The target is SdhE, an FAD assembly factor from a Rhodospirillaceae bacterium; the sequence used may be only one domain of it. The binding site is mostly helical, with hydrophobic Leu and Met side chains set among polar and charged ones.

Target sequence: MDDRRKRILYRANHRGMTETDRLLGGFADAHLDAMTGPELDEFELLLDQGDNELLSWILADAPDNPDFAGNLVLKRIIAFKNNL

The binder is an antibody Fv, and it starts as: VH: QVQLVQSGAEVKKPGSSVKVSCKASGGTGKNYIIGWVRQAPGQGLEWVGSVLLSEGKTNYARKFQGRVTITADKSSNIAYMELTSLRFEDTAVYYCARGFKLLFIDEFVFGPGDGNVWGQGTTVTVSS VL: QSALTQPPSASGSPGQSVTISCTGTYNDVGNLKSASWYQQHAGKVPKLMIFEVSIRASGVPDRFSGSKSGNTASLTVSGLQAEDEADYYCSSYASTLDEYVFGGGTKLTVL

Modelled complex:
């Protein structure tokens, strides 16, 4: 695993909030290795968001911010959550 | 953005019933709940009950069990709270609020996301 | 009465810090695993400020912070401002009772 993916994995698992650590960290553990460069770009944008925003988007099955309506990694995280 | 719009104020007699509606605009999710919280004049917040929209599963505060029914029409995104056998002390503002059942912590949270996701409140006055 | 006990009032001068406590009074809430804080200005609807003990809701300034020690959650308002004058409610889900519980509320006065 390269240094970029290692940093993303760390950031996804160490947000400091149980719900987002388990959701984003669990998703990264399962899927990060196979992600393309554009997918890593989209994931990093999500990781820059606050826990309140991410939690509400994932649990509502959709973002309330239009800048993220087309984020495919968010859609994959939502699908991951719905299959737990 | 999510908005919650409630039905108008009600004046009721003791022993009667009231049914308050709460229309949610915007998306719905698997973990989406509508909670009902009341506030009597000069008093604190009191949870009445909630409904998980995806399953129709309800939870009621023990204080209201037997007198409250919370329902949801998933196709229209309207939740209802019906309170029967009204008493003088049921006079309050009744709020609906969007919330979520958390997955890994056994907890509810009302209002995460963009701004304040509470309805405007419905005043129910019980008087003879 | 509520299973979550808050002081009925708190006060501070502008620029000071004020801490509001919220203590579980029965084993039916157990150790507070999670806690939320709501702000309500007079005549307004409640607003979520803090959830999961310490996570700020959107748009909440970082001078609002939450913490927990044992069975007591705390809301700290630093750099106190006039607009912070409001009622503050803690809350938690009591899973053994299947009930969501609010504390009795604390009226914060800014002197």
């Amino acid at each position: 695993m390269d240094d970029r993916r290692k940093r993303i994995l760390y950031r996804a698992n160490h947000r400091g909030m149980t719900e987002t650590d388990r959701l984003l960290g669990g998703f990264a553990d399962a899927h990060l290795d196979a992600m393309t460069g554009p997918e890593l770009d989209e994931f990093e944008l999500l990781l820059d968001q606050g826990d309140n925003e991410l939690l509400s988007w994932i649990l509502a099955d959709a973002p309330d911010n239009p800048d993220f309506a087309g984020n495919l990694v968010l859609k994959r995280i939502i699908a991951f959550k719905n299959n737990l | 953005q999510v908005q919650l719009v409630q039905s108008g104020a009600e004046v009721k007699k003791p022993g009667s019933s009231v049914k308050v509606s709460c229309k949610a605009s915007g998306g719905t999710g698997k973990n989406y709940i509508i909670g009902w919280v009341r506030q009597a004049p000069g008093q604190g917040l009191e949870w009445v009950g909630s409904v998980l929209l995806s399953e129709g599963k309800t939870n009621y505060a023990r204080k209201f069990q037997g007198r409250v029914t919370i329902t949801a029409d998933k196709s229209s995104n309207i939740a209802y709270m019906e309170l029967t056998s009204l008493r003088f002390e049921d006079t309050a503002v009744y709020y609906c609020a969007r919330g979520f059942k958390l997955l890994f912590i056994d907890e509810f949270v009302f209002g995460p996301g963009d701004g304040n996701v509470w309805g405007q409140g419905t005043t129910v006055t019980v008087s003879s | 009465q509520s299973a979550l006990t808050q002081p009925p009032s708190a006060s501070g001068s502008p620029g000071q810090s004020v801490t509001i406590s919220c203590t579980g009074t029965y084993n039916d809430v157990g150790n507070l695993k999670s806690a939320s804080w709501y702000q309500q200005h007079a005549g307004k609807v409640p607003k979520l400020m803090i959830f999961e003990v310490s996570i700020r809701a959107s748009g909440v300034p970082d001078r609002f912070s939450g913490s927990k020690s044992g069975n007591t959650a705390s809301l700290t308002v630093s750099g106190l401002q006039a607009e912070d004058e409001a009622d503050y409610y803690c809350s938690s889900y009591a899973s053994t009772l299947d009930e969501y519980v609010f504390g009795g509320g604390t009226k914060l006065t800014v002197l």

Numbering runs sequentially along each chain, not by an antibody scheme. Antibody residues carry HC (heavy chain) or LC (light chain), and unprefixed residues belong to the target. All structures and outcomes here are computed, with nothing measured at the bench.

At the outset, CDR-H3 lies across Glu19, Leu23 and Leu59, CDR-H1 reaches Lys81 and Asn82, and the light chain meets Met17, Asn52 and Leu55. Each step mutates the current lead, meaning the best design so far, and is compared with it.

## Step 1: LC F51W

LC Phe51, a framework residue beside CDR-L2, packs against Met17, Asn52 and Leu55. Changing it to Trp is expected to enhance affinity, and the variant becomes the current lead. The indole keeps Asn52 and Leu55 and adds a hydrogen bond to Asn52, although the Met17 contact goes, as does a backbone bond from HC Gly113 to Asn52. An aromatic ring with a polar NH probably suits this half-polar patch.

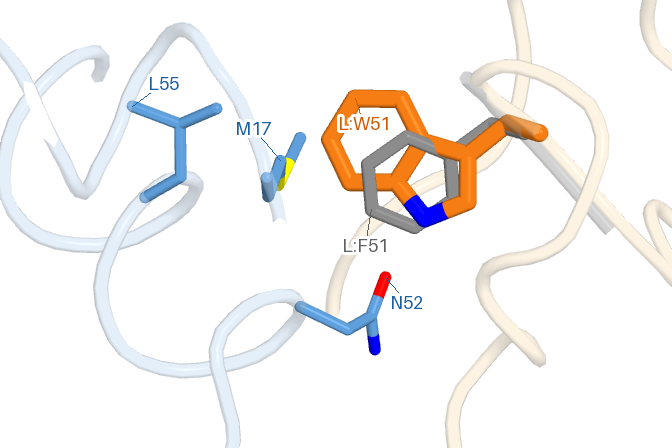
LC F51W beside Met17, Asn52 and Leu55, with the old side chain gray, the new one orange and target residues blue. The close-ups each come from a single predicted structure, whose polar contacts are dashed; a bond that most other predictions lack is treated as absent in the text.

## Step 2: LC W51F and LC V53A

One mutation restores Phe in place of LC Trp51, which bonds to Asn52 and touches Leu55. The other trims LC Val53, a CDR-L2 residue with no stable target contact. The pair is predicted to bind more weakly and is dropped. Phe regains Met17 but cannot make the hydrogen bond, and LC Ala53 gains no steady contact. Undoing the first step is the likely cause, though the Ala may contribute.

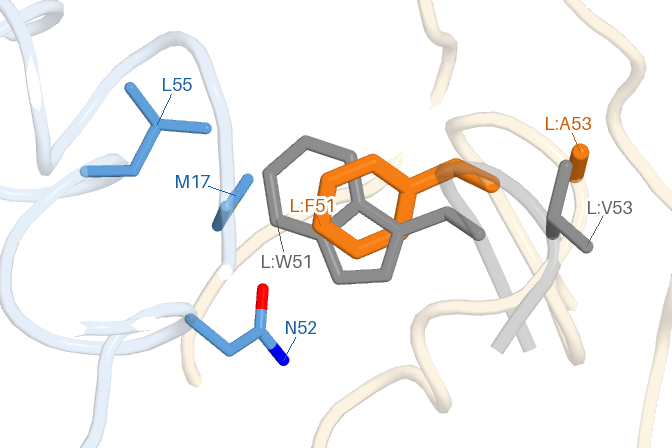
LC W51F and LC V53A, with Met17, Asn52 and Leu55.

## Step 3: HC F100V

HC Phe100, in CDR-H3, rests on Leu59 and Ala60. Val here brings a large predicted loss, so Phe stays. The complex can no longer be modelled with confidence, leaving no new contacts to read. Presumably Val is too short to cover the hydrophobic surface under the ring.

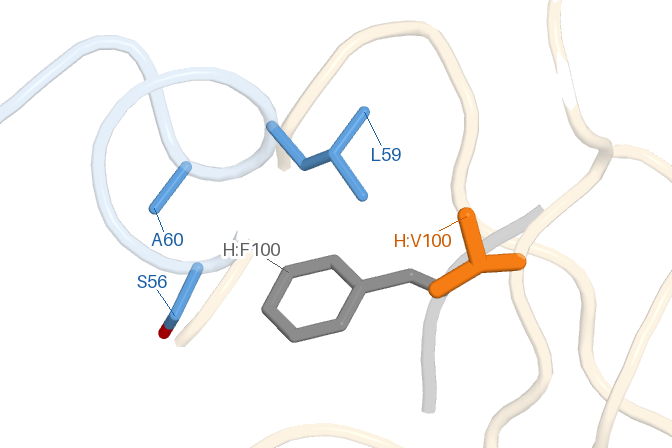
HC F100V near Ser56, Leu59 and Ala60.

## Step 4: HC N31D

In CDR-H1, HC Asn31 lies against Leu59 and hydrogen-bonds to Lys81. Swapping its amide for a carboxylate is expected to reduce affinity sharply, and the lead is unchanged. No reliable binding mode emerges. A salt bridge to Lys81 might seem attractive, but burying a charge beside Leu59 may cost more than it returns.

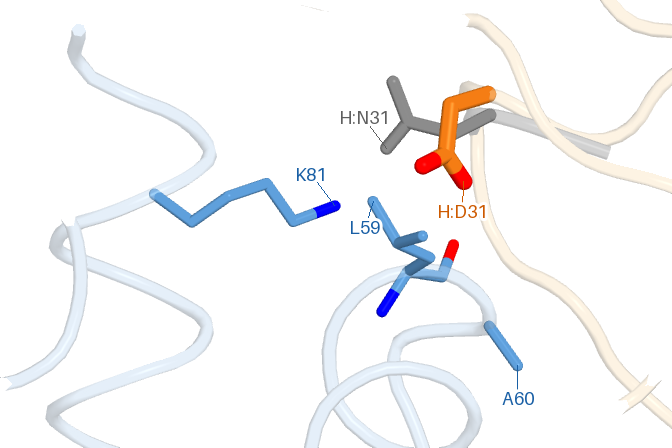
HC N31D laid onto the earlier design's pose, with Leu59, Ala60 and Lys81.

## Step 5: HC F104I

HC Phe104 spreads from CDR-H3 over Glu19, Arg22, Leu23 and Leu84, and its backbone bonds to Glu19. The Ile variant is predicted to bind far more weakly and is set aside. Its placement on the target is uncertain. Hydrophobicity alone seems insufficient, probably because a branched aliphatic chain cannot span what a flat ring does.

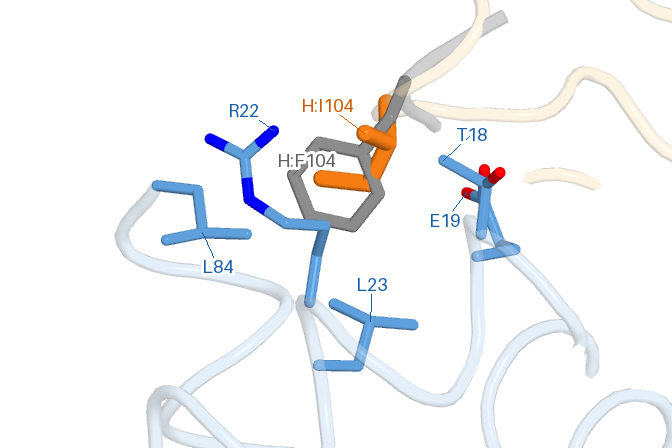
HC F104I among Thr18, Glu19, Arg22, Leu23 and Leu84.

## Step 6: HC L103S

The neighbouring HC Leu103 also bonds to Glu19 through its backbone, while its side chain meets Leu23, Leu59 and Lys81. Ser is predicted to diminish binding greatly, so Leu is retained. There is no trustworthy structure to inspect, but a small polar residue would likely leave this greasy recess unfilled.

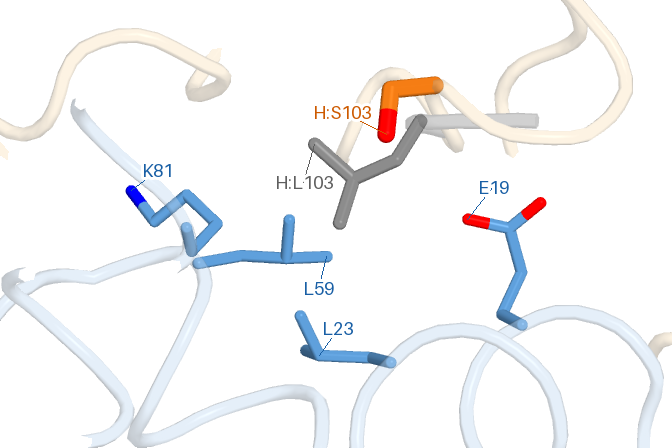
HC L103S laid onto the earlier design's pose, with Glu19, Leu23, Leu59 and Lys81.

## Step 7: HC G29T and HC F100K

HC Gly29, in CDR-H1, only grazes Leu59, Ala60 and Asp61, whereas HC Phe100 sits on the first two. Introducing Thr and Lys together gives a large predicted loss, and neither is kept. The docking again becomes unreliable. Losing the ring could suffice, as it did with Val, but the two effects cannot be separated.

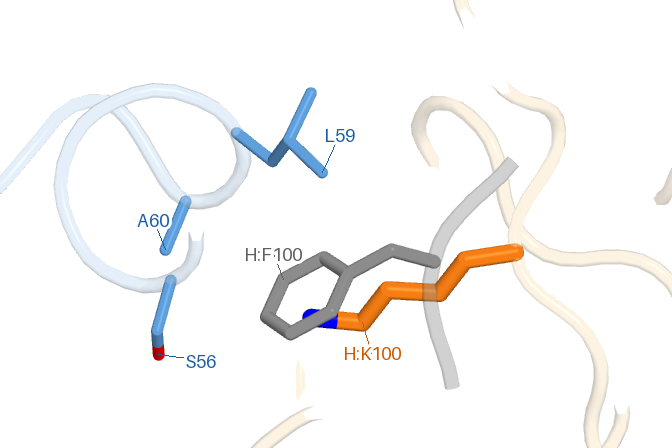
HC F100K, one of the two mutations, near Ser56, Leu59 and Ala60.

## Step 8: LC I55V

LC Ile55, in CDR-L2, touches just Met17. Shortening it to Val is predicted to boost binding, and this becomes the current lead. LC Val55 holds on to Met17 and also contacts Asp51 and Asn52. Removing one carbon may let the loop settle closer to the target.

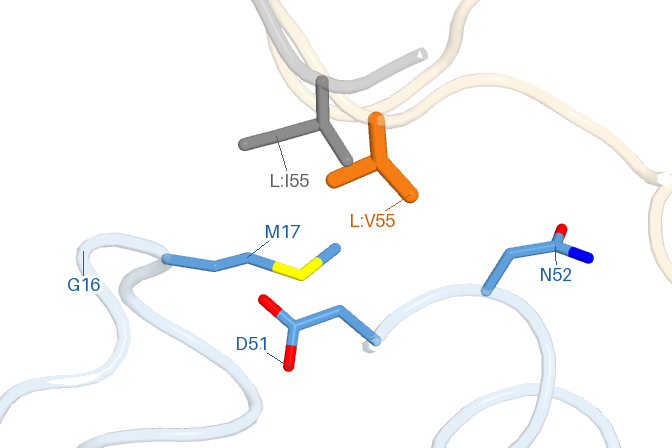
LC I55V with Gly16, Met17, Asp51 and Asn52.

## Step 9: HC I105K

HC Ile105, in CDR-H3, leans on Thr18 and makes another backbone bond to Glu19. With Lys there, affinity is expected to fall steeply, so the lead stands. The backbone bond survives, but the Thr18 packing disappears and no salt bridge to Glu19 forms. LC Glu52 also no longer sits close to the like charge of Glu19. These contacts hardly account for so large an effect; perhaps a long, charged chain is awkward in this loop.

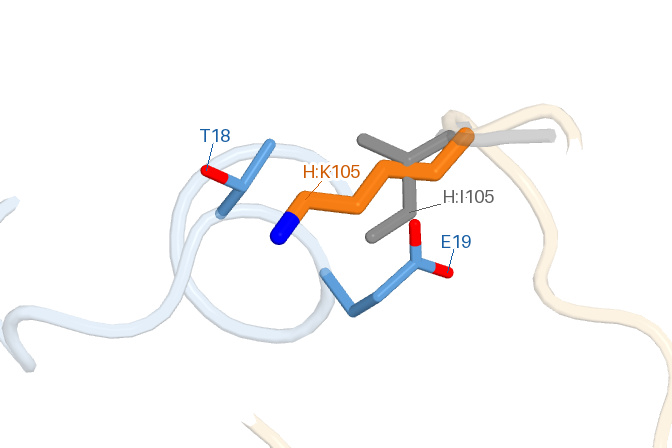
HC I105K beside Thr18 and Glu19.

## Step 10: HC I105T

The same Ile, with its contacts to Thr18 and Glu19, now becomes Thr. Predicted binding is essentially unchanged, and Ile stays. HC Thr105 only brushes Glu19, so the Thr18 packing looks dispensable. Ile and Thr are both uncharged and beta-branched, unlike Lys, which suggests those properties matter more.

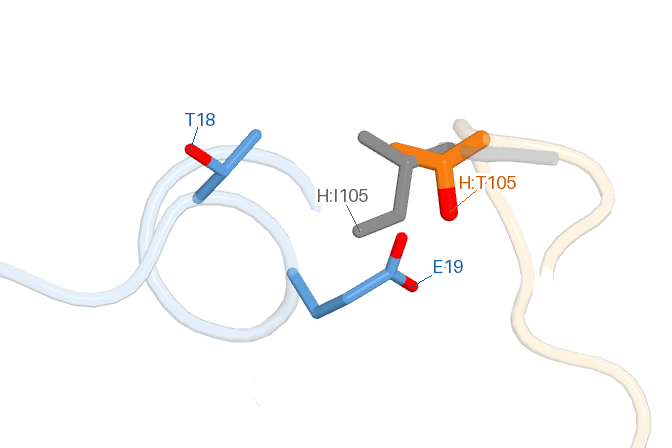
HC I105T beside Thr18 and Glu19.

## Step 11: HC G113L

HC Gly113, later in CDR-H3, makes only glancing contact with Ser56 and Asp64. The Leu variant is predicted to bind much more weakly and is discarded. Yet Leu packs on Leu55 and Ser56, LC Trp51 reaches Met17, and LC Glu52 and LC Arg56 gain hydrogen bonds to Thr18 and Asn52. Meanwhile LC Val55 loses Asp51 and Asn52, and LC Ser58 loses its bond to Asn52. The added bulk seems to shift the interface into a poorer fit.

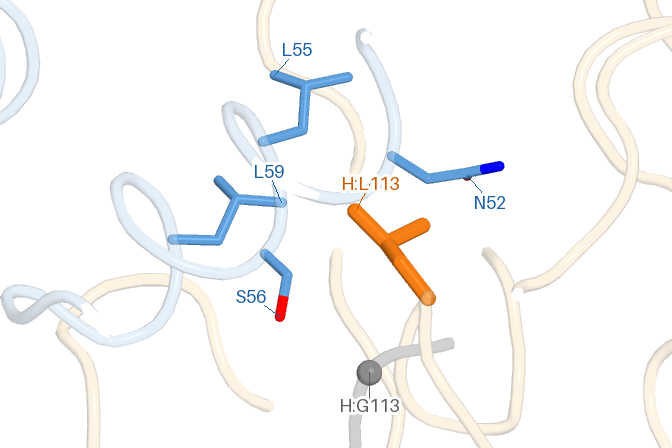
HC G113L, with the old binder laid onto the new pose, near Asn52, Leu55, Ser56 and Leu59.

## Step 12: HC L103I and LC E52Y

HC Leu103 occupies the recess formed by Leu23, Leu59 and Lys81. LC Glu52, in CDR-L2, touches Met17 and Glu19, placing two negative charges close together. Changing them to Ile and Tyr yields a predicted gain, and both enter the current lead. HC Ile103 keeps Leu59, Lys81 and the backbone bond to Glu19, but gives up Leu23. LC Tyr52 retains the packing, removes the charge pairing and hydrogen-bonds to both the side chain and backbone of Thr18. This step alone cannot assign the credit.

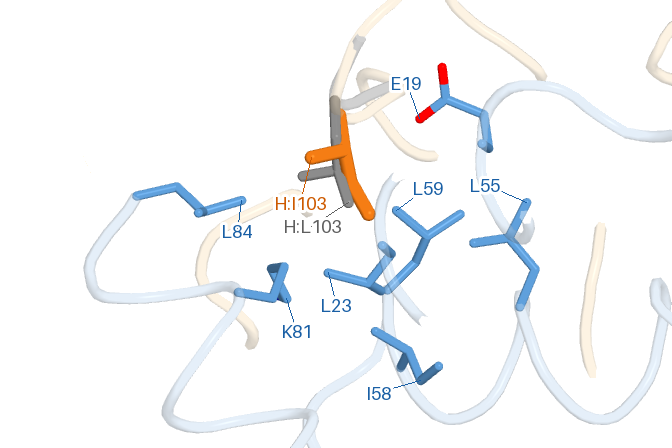
HC L103I, one of the two mutations, with Glu19, Leu23, Leu55, Ile58, Leu59, Lys81 and Leu84.

## Step 13: HC F104R and LC S58K

Arg replaces the HC Phe104 ring that covers Glu19, Arg22, Leu23 and Leu84, and Lys replaces LC Ser58, a CDR-L2 residue bonded to Asn52. Together they are expected to reduce affinity drastically and are not adopted. No dependable complex is obtained. Arg would put a charge beside Arg22 and two leucines, and Lys may forfeit the Asn52 bond, so either could be responsible.

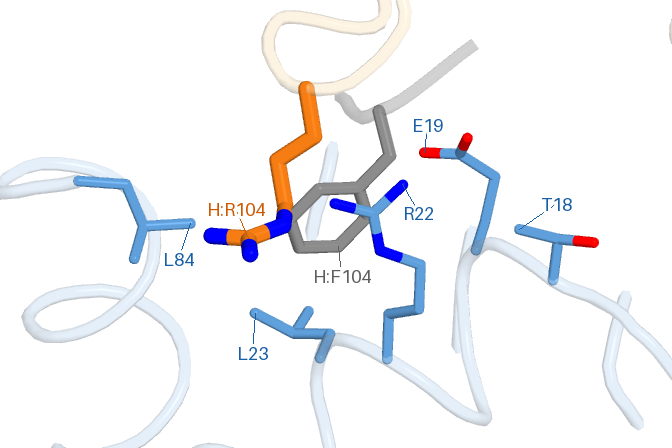
HC F104R laid onto the earlier design's pose, with Thr18, Glu19, Arg22, Leu23 and Leu84.

## Step 14: LC Y52S

LC Tyr52 packs on Met17 and Glu19 and bonds to Thr18. Cutting it back to Ser is predicted to diminish binding, so Tyr remains. Ser scarcely reaches Met17, and although HC Ile105 regains Thr18, the side chain is probably too short to be useful here.

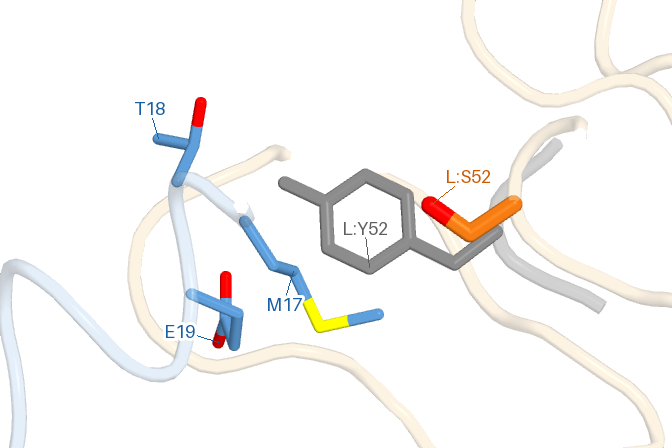
LC Y52S facing Met17, Thr18 and Glu19.

## Step 15: LC Y52E

Returning LC Tyr52 to Glu tests the same contacts while leaving HC Ile103 in place. Predicted affinity is about the same, and the lead keeps Tyr. Glu packs on Met17, lacks the Thr18 bonds and again lies near Glu19, while HC Ile105 packs on Thr18 and Glu19. Since the reversal costs little, HC L103I probably supplied most of the predicted gain in step 12, perhaps through a better-shaped fit.

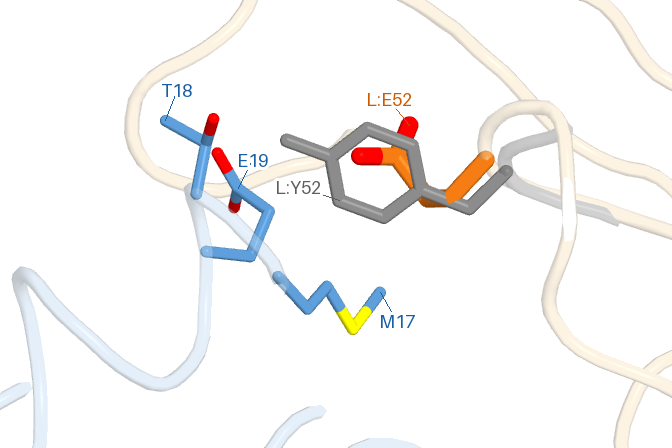
LC Y52E facing Met17, Thr18 and Glu19.

## Step 16: LC Y52H

His now takes the place of LC Tyr52 against Met17, Thr18 and Glu19. The result is a predicted loss, and it is not carried forward. His keeps only Met17, HC Ile105 picks up Thr18 and Glu19, and LC Trp51 loses a contact it has acquired with Leu59. That slip may matter, but the local contacts resemble those of Glu and do not explain the difference.

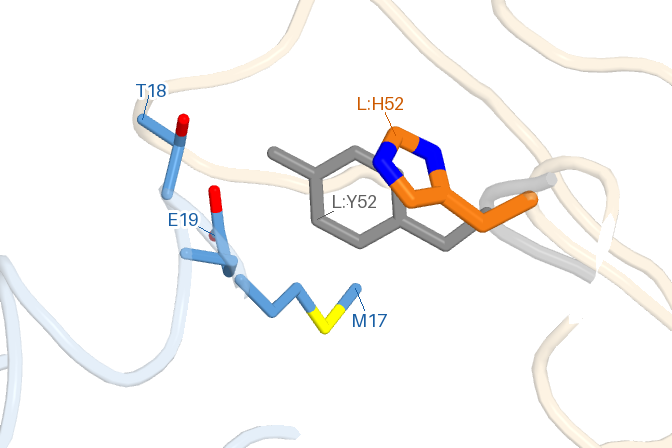
LC Y52H facing Met17, Thr18 and Glu19.

## Step 17: HC P112W

HC Pro112, in CDR-H3, lightly touches Ser56. Trp there is predicted to bind far more weakly, leaving the lead as it is. The indole bonds to Asn52 and packs on Leu55, Ser56 and Leu59, with new contacts elsewhere to Met17, Thr18 and Leu23. However, LC Trp51 loses Leu59 and LC Tyr52 loses Glu19. The new ring may compete for the surface LC Trp51 uses, and removing Pro may loosen the loop.

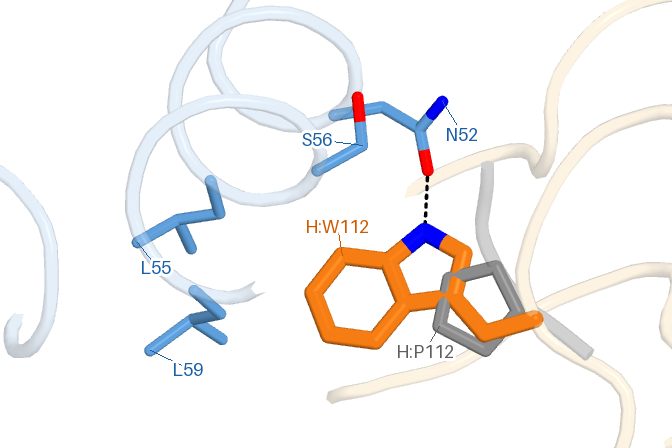
HC P112W with Asn52, Leu55, Ser56 and Leu59.

## Step 18: LC R56Q

LC Arg56, in CDR-L2, has only marginal contact with Asn52. Gln makes no appreciable difference to predicted binding, and Arg is kept. The new side chain is equally peripheral, so the charge appears to matter little.

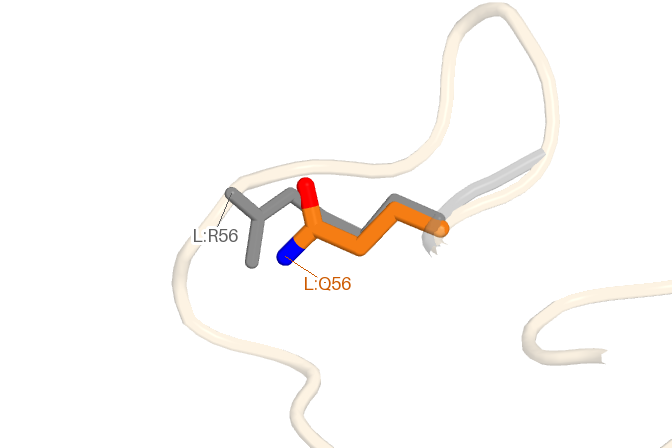
LC R56Q, with no target residue close enough to be drawn.

## What the target wants

The best design comes from step 12 and carries LC F51W, LC E52Y, LC I55V and HC L103I. Its interface is modelled with confidence, and it is predicted to bind much more tightly than the starting Fv.

Final sequence: VH: QVQLVQSGAEVKKPGSSVKVSCKASGGTGKNYIIGWVRQAPGQGLEWVGSVLLSEGKTNYARKFQGRVTITADKSSNIAYMELTSLRFEDTAVYYCARGFKLIFIDEFVFGPGDGNVWGQGTTVTVSS VL: QSALTQPPSASGSPGQSVTISCTGTYNDVGNLKSASWYQQHAGKVPKLMIWYVSVRASGVPDRFSGSKSGNTASLTVSGLQAEDEADYYCSSYASTLDEYVFGGGTKLTVL

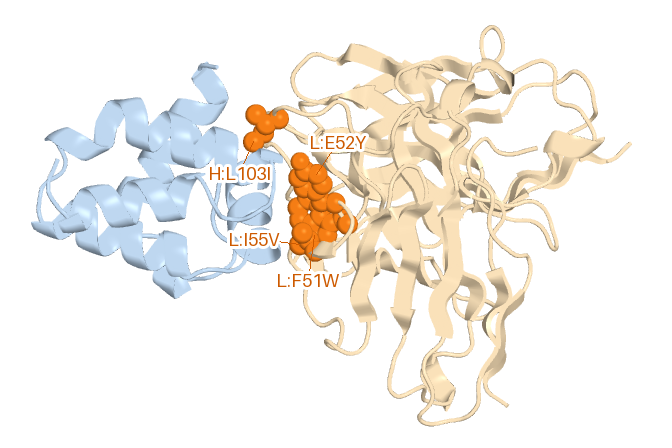
The final complex, with the target pale blue, the binder pale orange and side chains that differ from the start as orange spheres.

The predictions favor a hydrophobic CDR-H3 whose backbone, from HC Ile103 to HC Ile105, hydrogen-bonds to Glu19. They favor Phe at HC 100 over Leu59 and Ala60, Ile at HC 103 against Leu59 and Lys81, and Phe at HC 104 across Arg22, Leu23 and Leu84. HC 105 accepts beta-branched Ile or Thr, and HC 31 prefers neutral Asn to Asp, even beside Lys81.

On the light chain, they favor Trp at LC 51, which can both pack on Leu55 and bond to Asn52, and a compact Val at LC 55 against Met17. LC 52 does better with Tyr or Glu than with Ser or His, while LC 56 takes Arg or Gln alike.

The predictions argue against shrinking the hydrophobic anchors or introducing charge in and around them. They also argue against bulk at HC Pro112 and HC Gly113, where larger side chains make new contacts yet are expected to weaken binding greatly.